Side-chain replacements in a minibinder for a Vulcanisaeta methionyl-tRNA synthetase domain

The target was the methionyl-tRNA synthetase anticodon-binding domain-containing protein from an unclassified Vulcanisaeta.

Target sequence: MLNDVIGNFIHRVLTFIATRFNGVVPGGDLKDVDIRYRDEALAHFKNAEDHYEKIELRDALLETVETARVGNKYLNERQPWELIKTNKDEAGTVITNALHIVKASSIALWPIIPRSMEELWAMAGFGNLRWSDAYEPPRPGTKVINVRPLFKKISYEEFKSMLKKLEEIRNEKDKGKYPWEQVWLPK

Starting binder: DDEERLLLLIAEIIDELNKEAESDDDKVDNLYIAPEGDDGAAVFFENKKGEFIDKVFIPASAYKSR

Folding the sequences together gives this model.
């Protein structure tokens, strides 16, 4: 959920700008549909703000996830990867508007993972942000650089495999040195 | 090494979270690690329904060598 919604959304937007617009935020004039999605996302941002003010941190995080989920819905409806084939300017408008939703999501996440969000702001060319900056669209011409994933997702199965591999490496070293030291409870 | 110590700490946290789970469906199925620079790491835990369980911050002093 968190990585599949927030992490993936952010990465999709930044990567698209980096690869299809040479890392330069294109800008553009919003249509009614773009405005509706932006306003829906910002409504969830406002809900997250209200929860933070009440020290309802779980609910604030959940509304932050909803901000990014609106962003994913927006991308799925407007499909800038298809739109760019016939109308690059409109694809640029869509991805710039999606980057606005990335910005708002990242500000709402900052109280929870401040260092990770500051790294995102550097990647996206946002600079140092204040809370009210969530309502300001990204500036055309801003440079997106060094795009990389924000989160490392690990399934519990993968995690168990990592732990088992680690124990096997330690056991191999112990076996090779002292075969009689294989007892799990040496004392 | 630092990564090994972090993995072992996360394993202990998962064990504690799973003791609190009301059913097998509420147990940890996924985790996400957000590096927090030199400060440590934030780890988010989700169940198999994709529902958020908890977030834990692990300070660097708990796993990094000095």

All structures and effects on binding described here were computed by a prediction model, not measured in a laboratory.

Trial 1 made the replacement A34P in the binder's first strand, where alanine rested against target I113 and F151. The prediction classed it as strongly affinity-reducing, and the starting design remained the running best. The model could not place the variant reliably. Proline lacks a backbone NH and restricts backbone angles, so it may have distorted a strand that paired with the target.

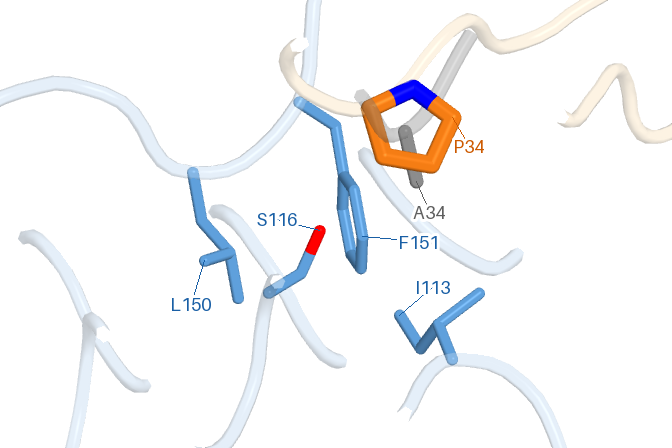
A34P is shown near target I113, S116, L150 and F151, with the old side chain gray, the new one orange and target residues blue. The close-ups each come from a single predicted structure, whose polar contacts are dashed; the text goes by what most predictions agree on, which may be fewer bonds.

Trial 2 tested E4F in the binder's first helix, where glutamate touched target L166. Relative to the running best, the predicted interaction was neither stronger nor weaker, and E4 stayed. The ring met target L166 and R170, but binder L8 lost touch with L166 and binder A11 with L163. Gains and losses may have canceled out.

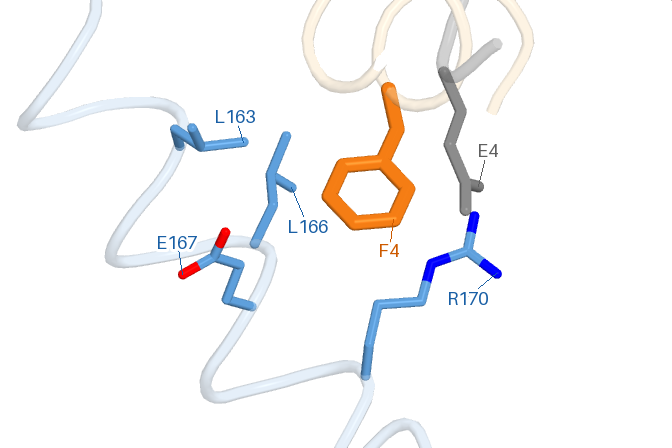
E4F is shown with target L163, L166, E167 and R170.

Trial 3 combined F52G and K55T. Binder F52, in a loop, lay against target R58 and L61 and hydrogen-bonded to R58 through its backbone. Binder K55, in the third strand, touched target I112 and hydrogen-bonded to its backbone. Taken together, the replacements appeared to disfavor predicted binding and were dropped. No dependable arrangement of the complex emerged. Losing either the ring or lysine's reach could have been responsible.

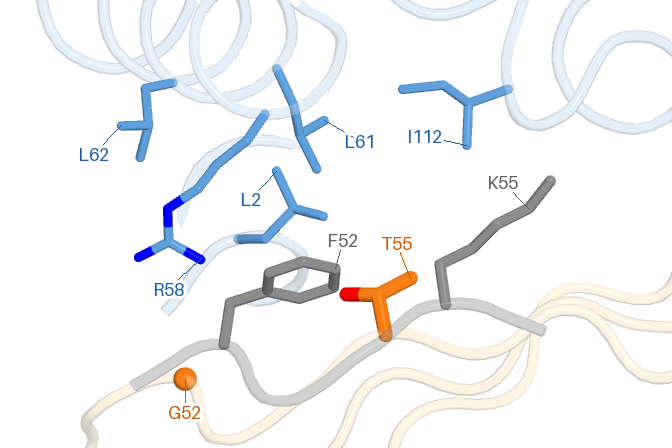
F52G and K55T are shown with target L2, R58, L61, L62 and I112.

Trial 4 introduced E46D in the binder's second strand, where glutamate touched target M1 and hydrogen-bonded to the backbone of M1 and L2. The predicted result was a better binder, which became the running best. Aspartate kept those hydrogen bonds, though it no longer leaned on M1 in this model. Being one carbon shorter, it may have held the same acidic group in place with less flexibility to give up.

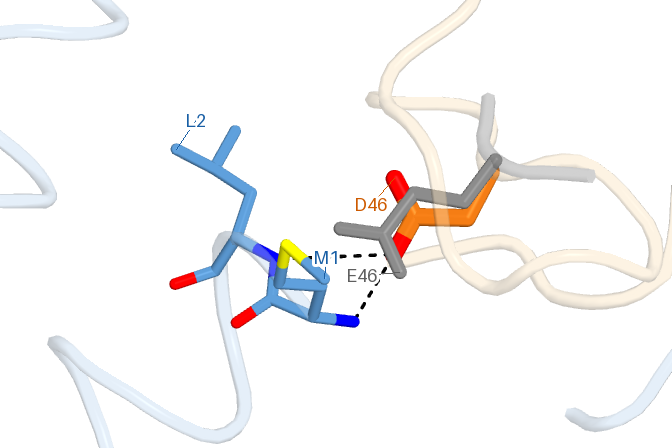
E46D is shown with target M1 and L2.

Trial 5 paired L7M with P35N. Binder L7, in the first helix, touched target F159, M162 and L166, while the backbone of binder P35, in the first strand, hydrogen-bonded to target S116. The binder carrying both was predicted to outperform the running best and took its place. M7 met F159, M162 and L163, and N35 kept the bond to S116. Flexible methionine may have fitted the hydrophobic patch better, or removing proline may have relaxed the strand, but neither replacement was tested alone.

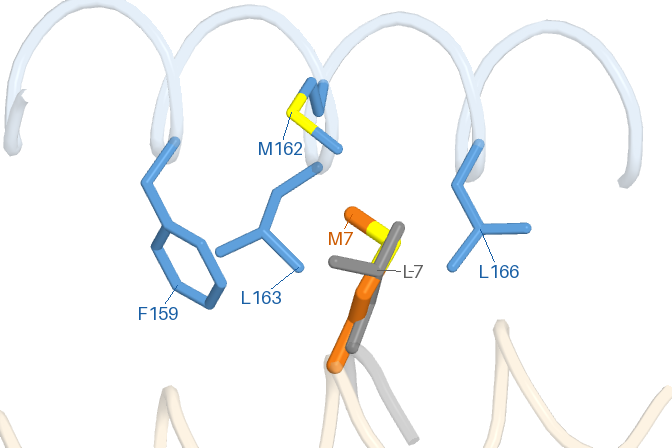
L7M is shown with target F159, M162, L163 and L166.

Trial 6 made Y32F in the binder's first strand. Tyrosine contacted target L2, N3 and K153 and hydrogen-bonded to the backbone of M1. With Y32F, the modelled association seemed to deteriorate, so tyrosine stayed. Phenylalanine retained only the N3 contact. The hydroxyl had probably anchored the ring, which sat less well without it.

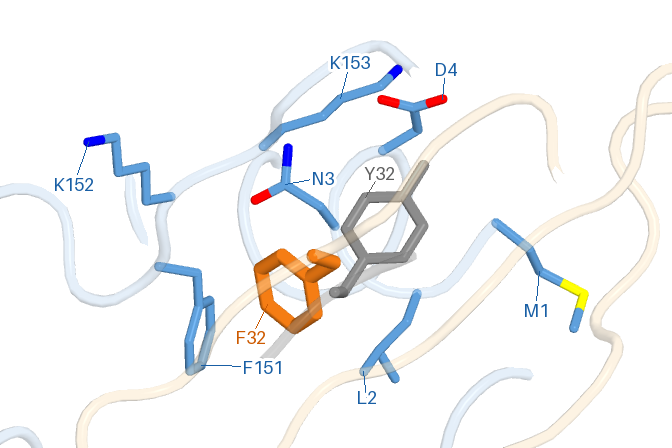
Y32F is shown with target M1, L2, N3, F151 and K153.

Trial 7 tested L31M in the same strand. Binder L31 paired backbone to backbone with target I154, and its side chain touched I154 and F159. The replacement was classed as neutral for predicted affinity and was not kept. Methionine reproduced all these contacts, suggesting that either similarly sized hydrophobic residue could fill the space.

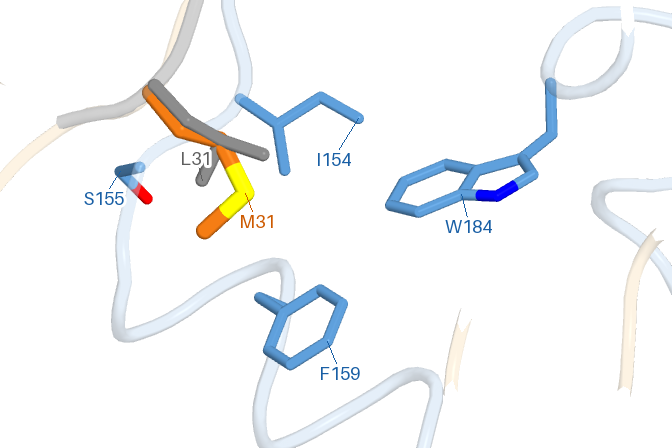
L31M is shown with target I154, S155, F159 and W184.

Trial 8 applied D46E, restoring the original residue. In the running best, binder D46 touched target M1 and hydrogen-bonded to its backbone. Relative to that design, D46E made the predicted interaction weaker, and aspartate was retained. Glutamate bonded to the backbone of both M1 and L2, but binder Y32 lost its bond to M1. As in trial 4, the shorter acid seemed to suit the target's N-terminus, even though the longer one could bond there too.

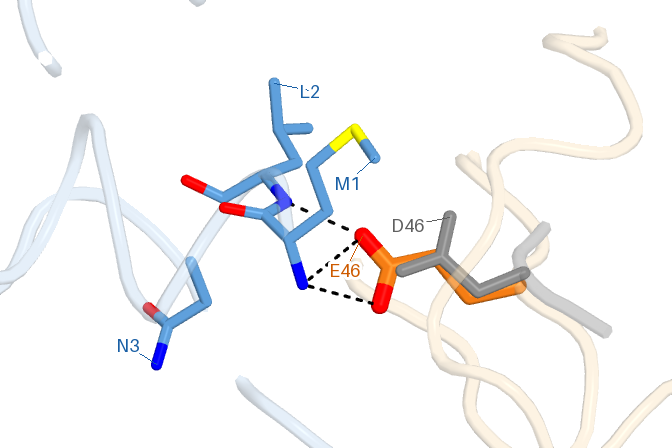
D46E is shown with target M1, L2 and N3.

Trial 9 tried Y32V, replacing the binder tyrosine that bonded to target M1 and touched L2, N3 and K153. Taken on its own, Y32V appeared to favor binding in the prediction, giving a new running best. Valine gave up the hydrogen bond but kept the other contacts and added target F151, while binder D39 settled against target R115. Compact, beta-branched valine suits strands and probably fitted this site without the anchoring that a ring seemed to need.

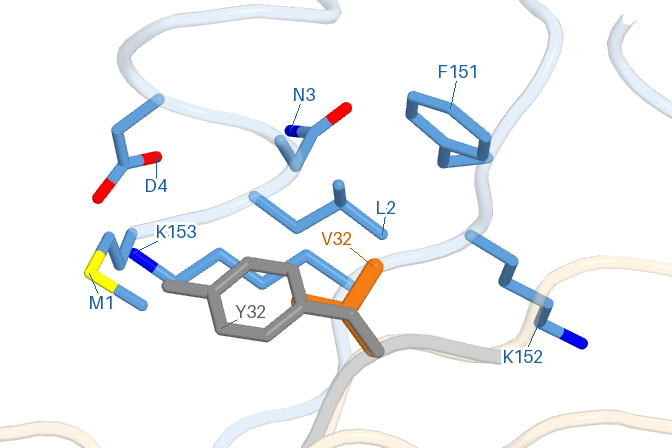
Y32V is shown with target M1, L2, N3, F151 and K153.

Trial 10 combined two binder loop replacements, D26E and F52L. D26 had no lasting target contact, whereas F52 touched target M1, R58 and L61 and bonded to R58 through its backbone. The prediction was essentially no change in binding, and neither was adopted. E26 likewise made no lasting contact. L52 kept the M1 contact and the backbone bond but no longer lay against R58 or L61, and binder I53 lost its backbone bond to R58. Some loss of contact here was apparently tolerable, at least alongside D26E.

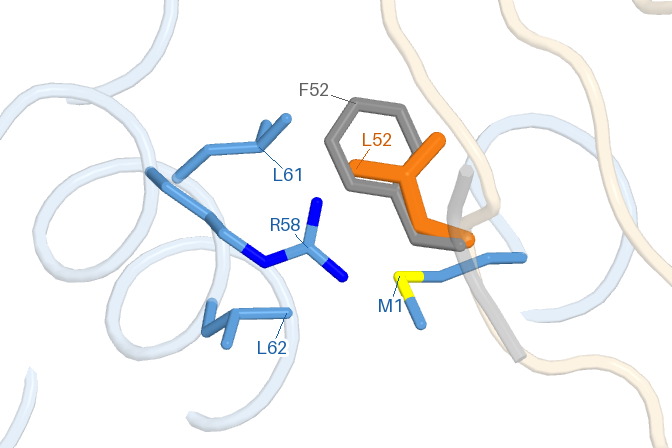
F52L is shown with target M1, R58, L61 and L62.

Trial 11 made L17Q in the binder's first helix, at a leucine with no persistent target contact. This binder was predicted to underperform the running best by a wide margin and was set aside. Glutamine made no persistent contact either, so the interface did not explain the result. A polar side chain may have disturbed the binder's own hydrophobic core.

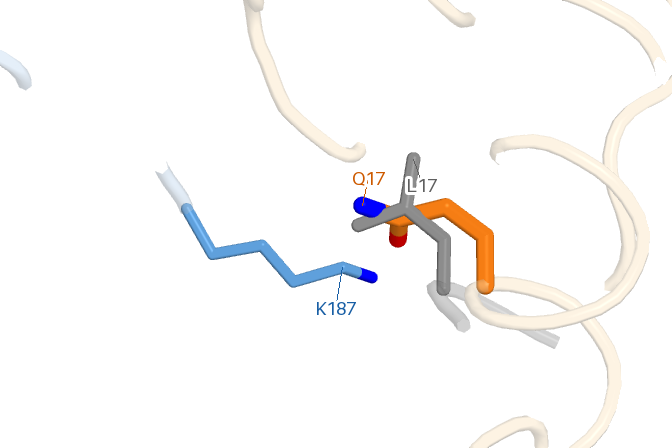
L17Q is shown with target K187.

Trial 12 tested N30M in the binder's first strand, where asparagine rested against target K153. With N30M, the predicted association seemed to deteriorate sharply, and N30 stayed. The model found no convincing placement for the binder. A short polar residue may have suited this spot beside a lysine better than a long hydrophobic one.

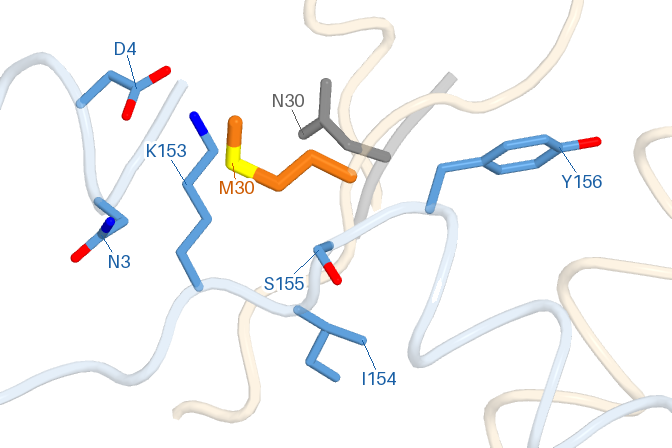
N30M is shown with target N3, D4, K153, I154, S155 and Y156.

Trial 13 introduced E36V in the same strand. Binder E36 touched target I113 and R115 and hydrogen-bonded to the backbone of R115 and S116, as well as to the S116 side chain. The replacement was classed as reducing predicted affinity and was discarded. Valine touched only target L185. Binder N35 picked up contact with I113 and a bond to the R115 backbone, and binder M7 reached L166. However, binder I33 lost its backbone pairing with K152, V32 left N3, and A34 left I113. The carboxylate had probably helped hold the whole strand in position.

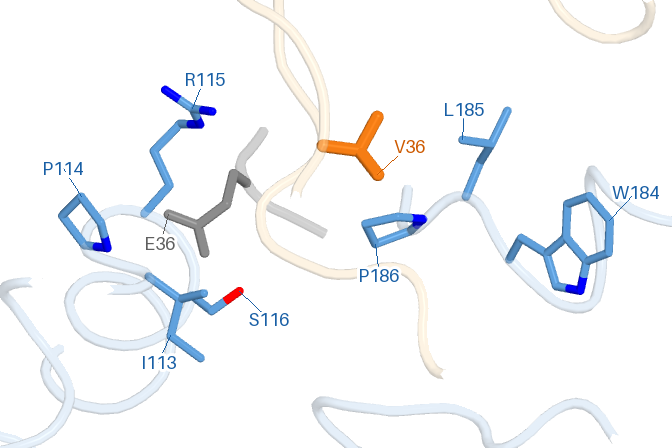
E36V is shown with target I113, R115, S116 and L185.

Trial 14 made A62K at a binder loop position with no regular target contact. Relative to the running best, the predicted interaction was about as strong, and alanine remained. Lysine did not engage the target either, so its charge was probably too distant to matter.

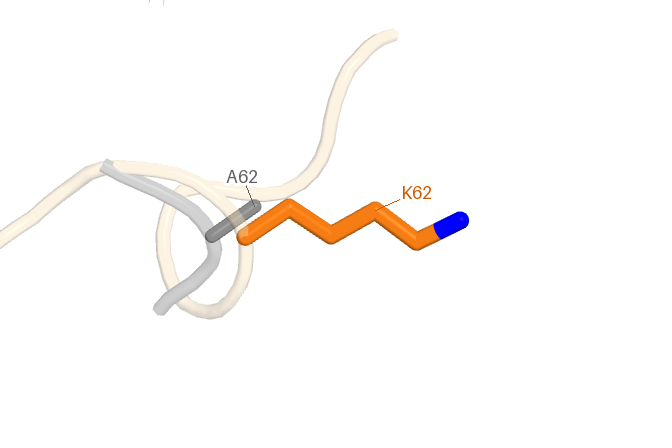
A62K is shown with no target residue close enough to be drawn.

Trial 15 combined N30M and F52L, replacing the binder asparagine beside target K153 and the phenylalanine against M1, R58 and L61. Together they appeared to disfavor modelled binding and were not kept. M30 touched target K153, I154 and S155, while L52 touched M1 and L61 and kept its backbone bond to R58. Binder E3 gained a salt bridge to K152, but binder L31 lost side-chain contact with I154 and D39 no longer leaned on R115. N30M was the likelier cause, given trial 12, although the contacts did not explain why the pair fared less badly than N30M alone.

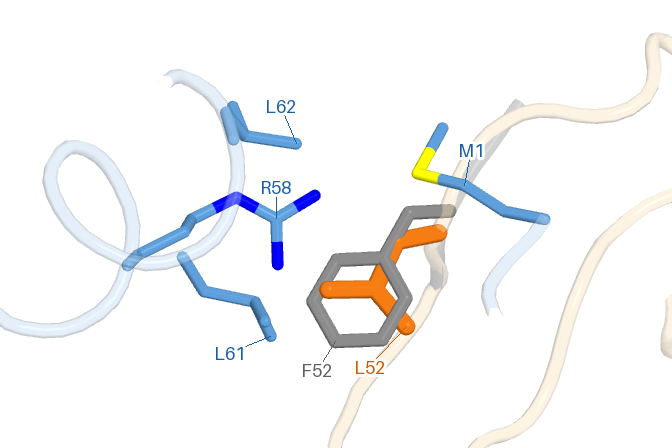
F52L is shown with target M1, R58, L61 and L62.

Trial 16 tested V32W, where the binder's valine touched target L2, N3, F151 and K153. The predicted result was a much worse binder, so valine stayed. Tryptophan kept the other contacts but lost L2, as phenylalanine had. Its large ring system was probably too bulky for a site where valine had done best and tyrosine had managed with an anchoring hydroxyl.

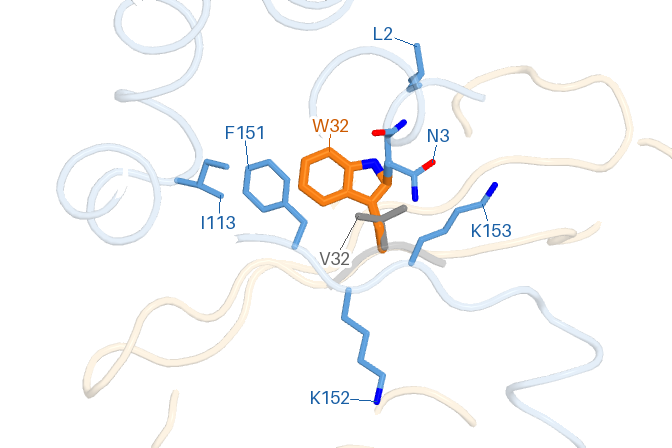
V32W is shown with target L2, N3, I113, F151, K152 and K153.

Trial 17 made I10G in the binder's first helix, where isoleucine lay against target F159. The variant was predicted to underperform the running best and was not adopted. Glycine only grazed F159. Binder E3 gained a salt bridge to target K152, and D39 stopped leaning on R115. Removing the side chain probably uncovered hydrophobic surface, and glycine may also have loosened the helix.

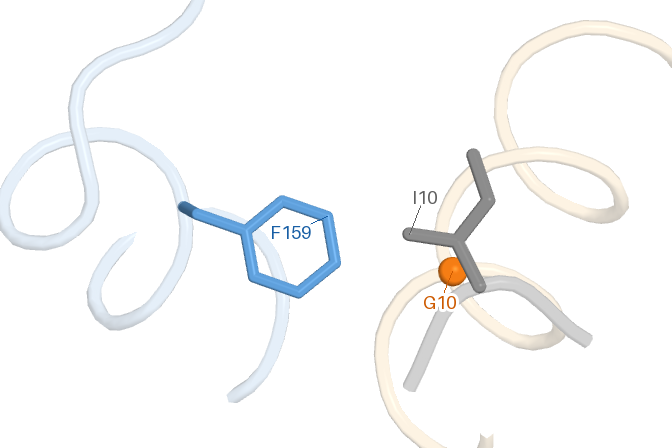
I10G is shown with target F159.

The best design overall came from trial 9 and carried L7M, Y32V, P35N and E46D. Its interface was modelled with confidence, and it was predicted to bind far better than the starting design.

Final binder: DDEERLMLLIAEIIDELNKEAESDDDKVDNLVIANEGDDGAAVFFDNKKGEFIDKVFIPASAYKSR

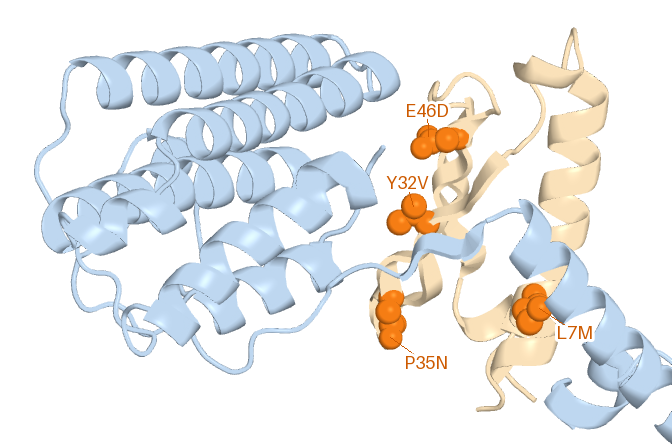
The whole final complex is shown with the target pale blue, the binder pale orange and the side chains that differ from the start as orange spheres.

For this target, the predictions favor a binder strand whose backbone, at positions 29, 31 and 33, pairs with target Y156, I154 and K152. Along it, they favor leucine or methionine at 31, compact valine at 32 against target L2, N3, F151 and K153, and alanine over proline at 34. Asparagine is preferred to methionine at 30. Glutamate at 36 supplies hydrogen bonds to target R115 and S116, next to a salt bridge between binder D39 and R115.

The favored designs also cover target F159 and its neighbors with a hydrophobic helix face made of binder M7, L8, I10, A11 and I14, although the support for M7 is shared with N35. They put short, acidic aspartate at binder position 46 against the target's N-terminus, with F44 on target L2, L61, I112 and I113. A sizable hydrophobic residue at binder position 52 and lysine at 55 are worth keeping, since the glycine and threonine pair fared worse.

The predictions argue most strongly against proline at binder position 34, tryptophan at 32, methionine at 30 and glutamine at 17, even though that last position has no steady hold on the target. They also disfavor phenylalanine at 32, valine at 36 and glycine at 10, and show no clear gain from a ring at 4 or a charge at 62.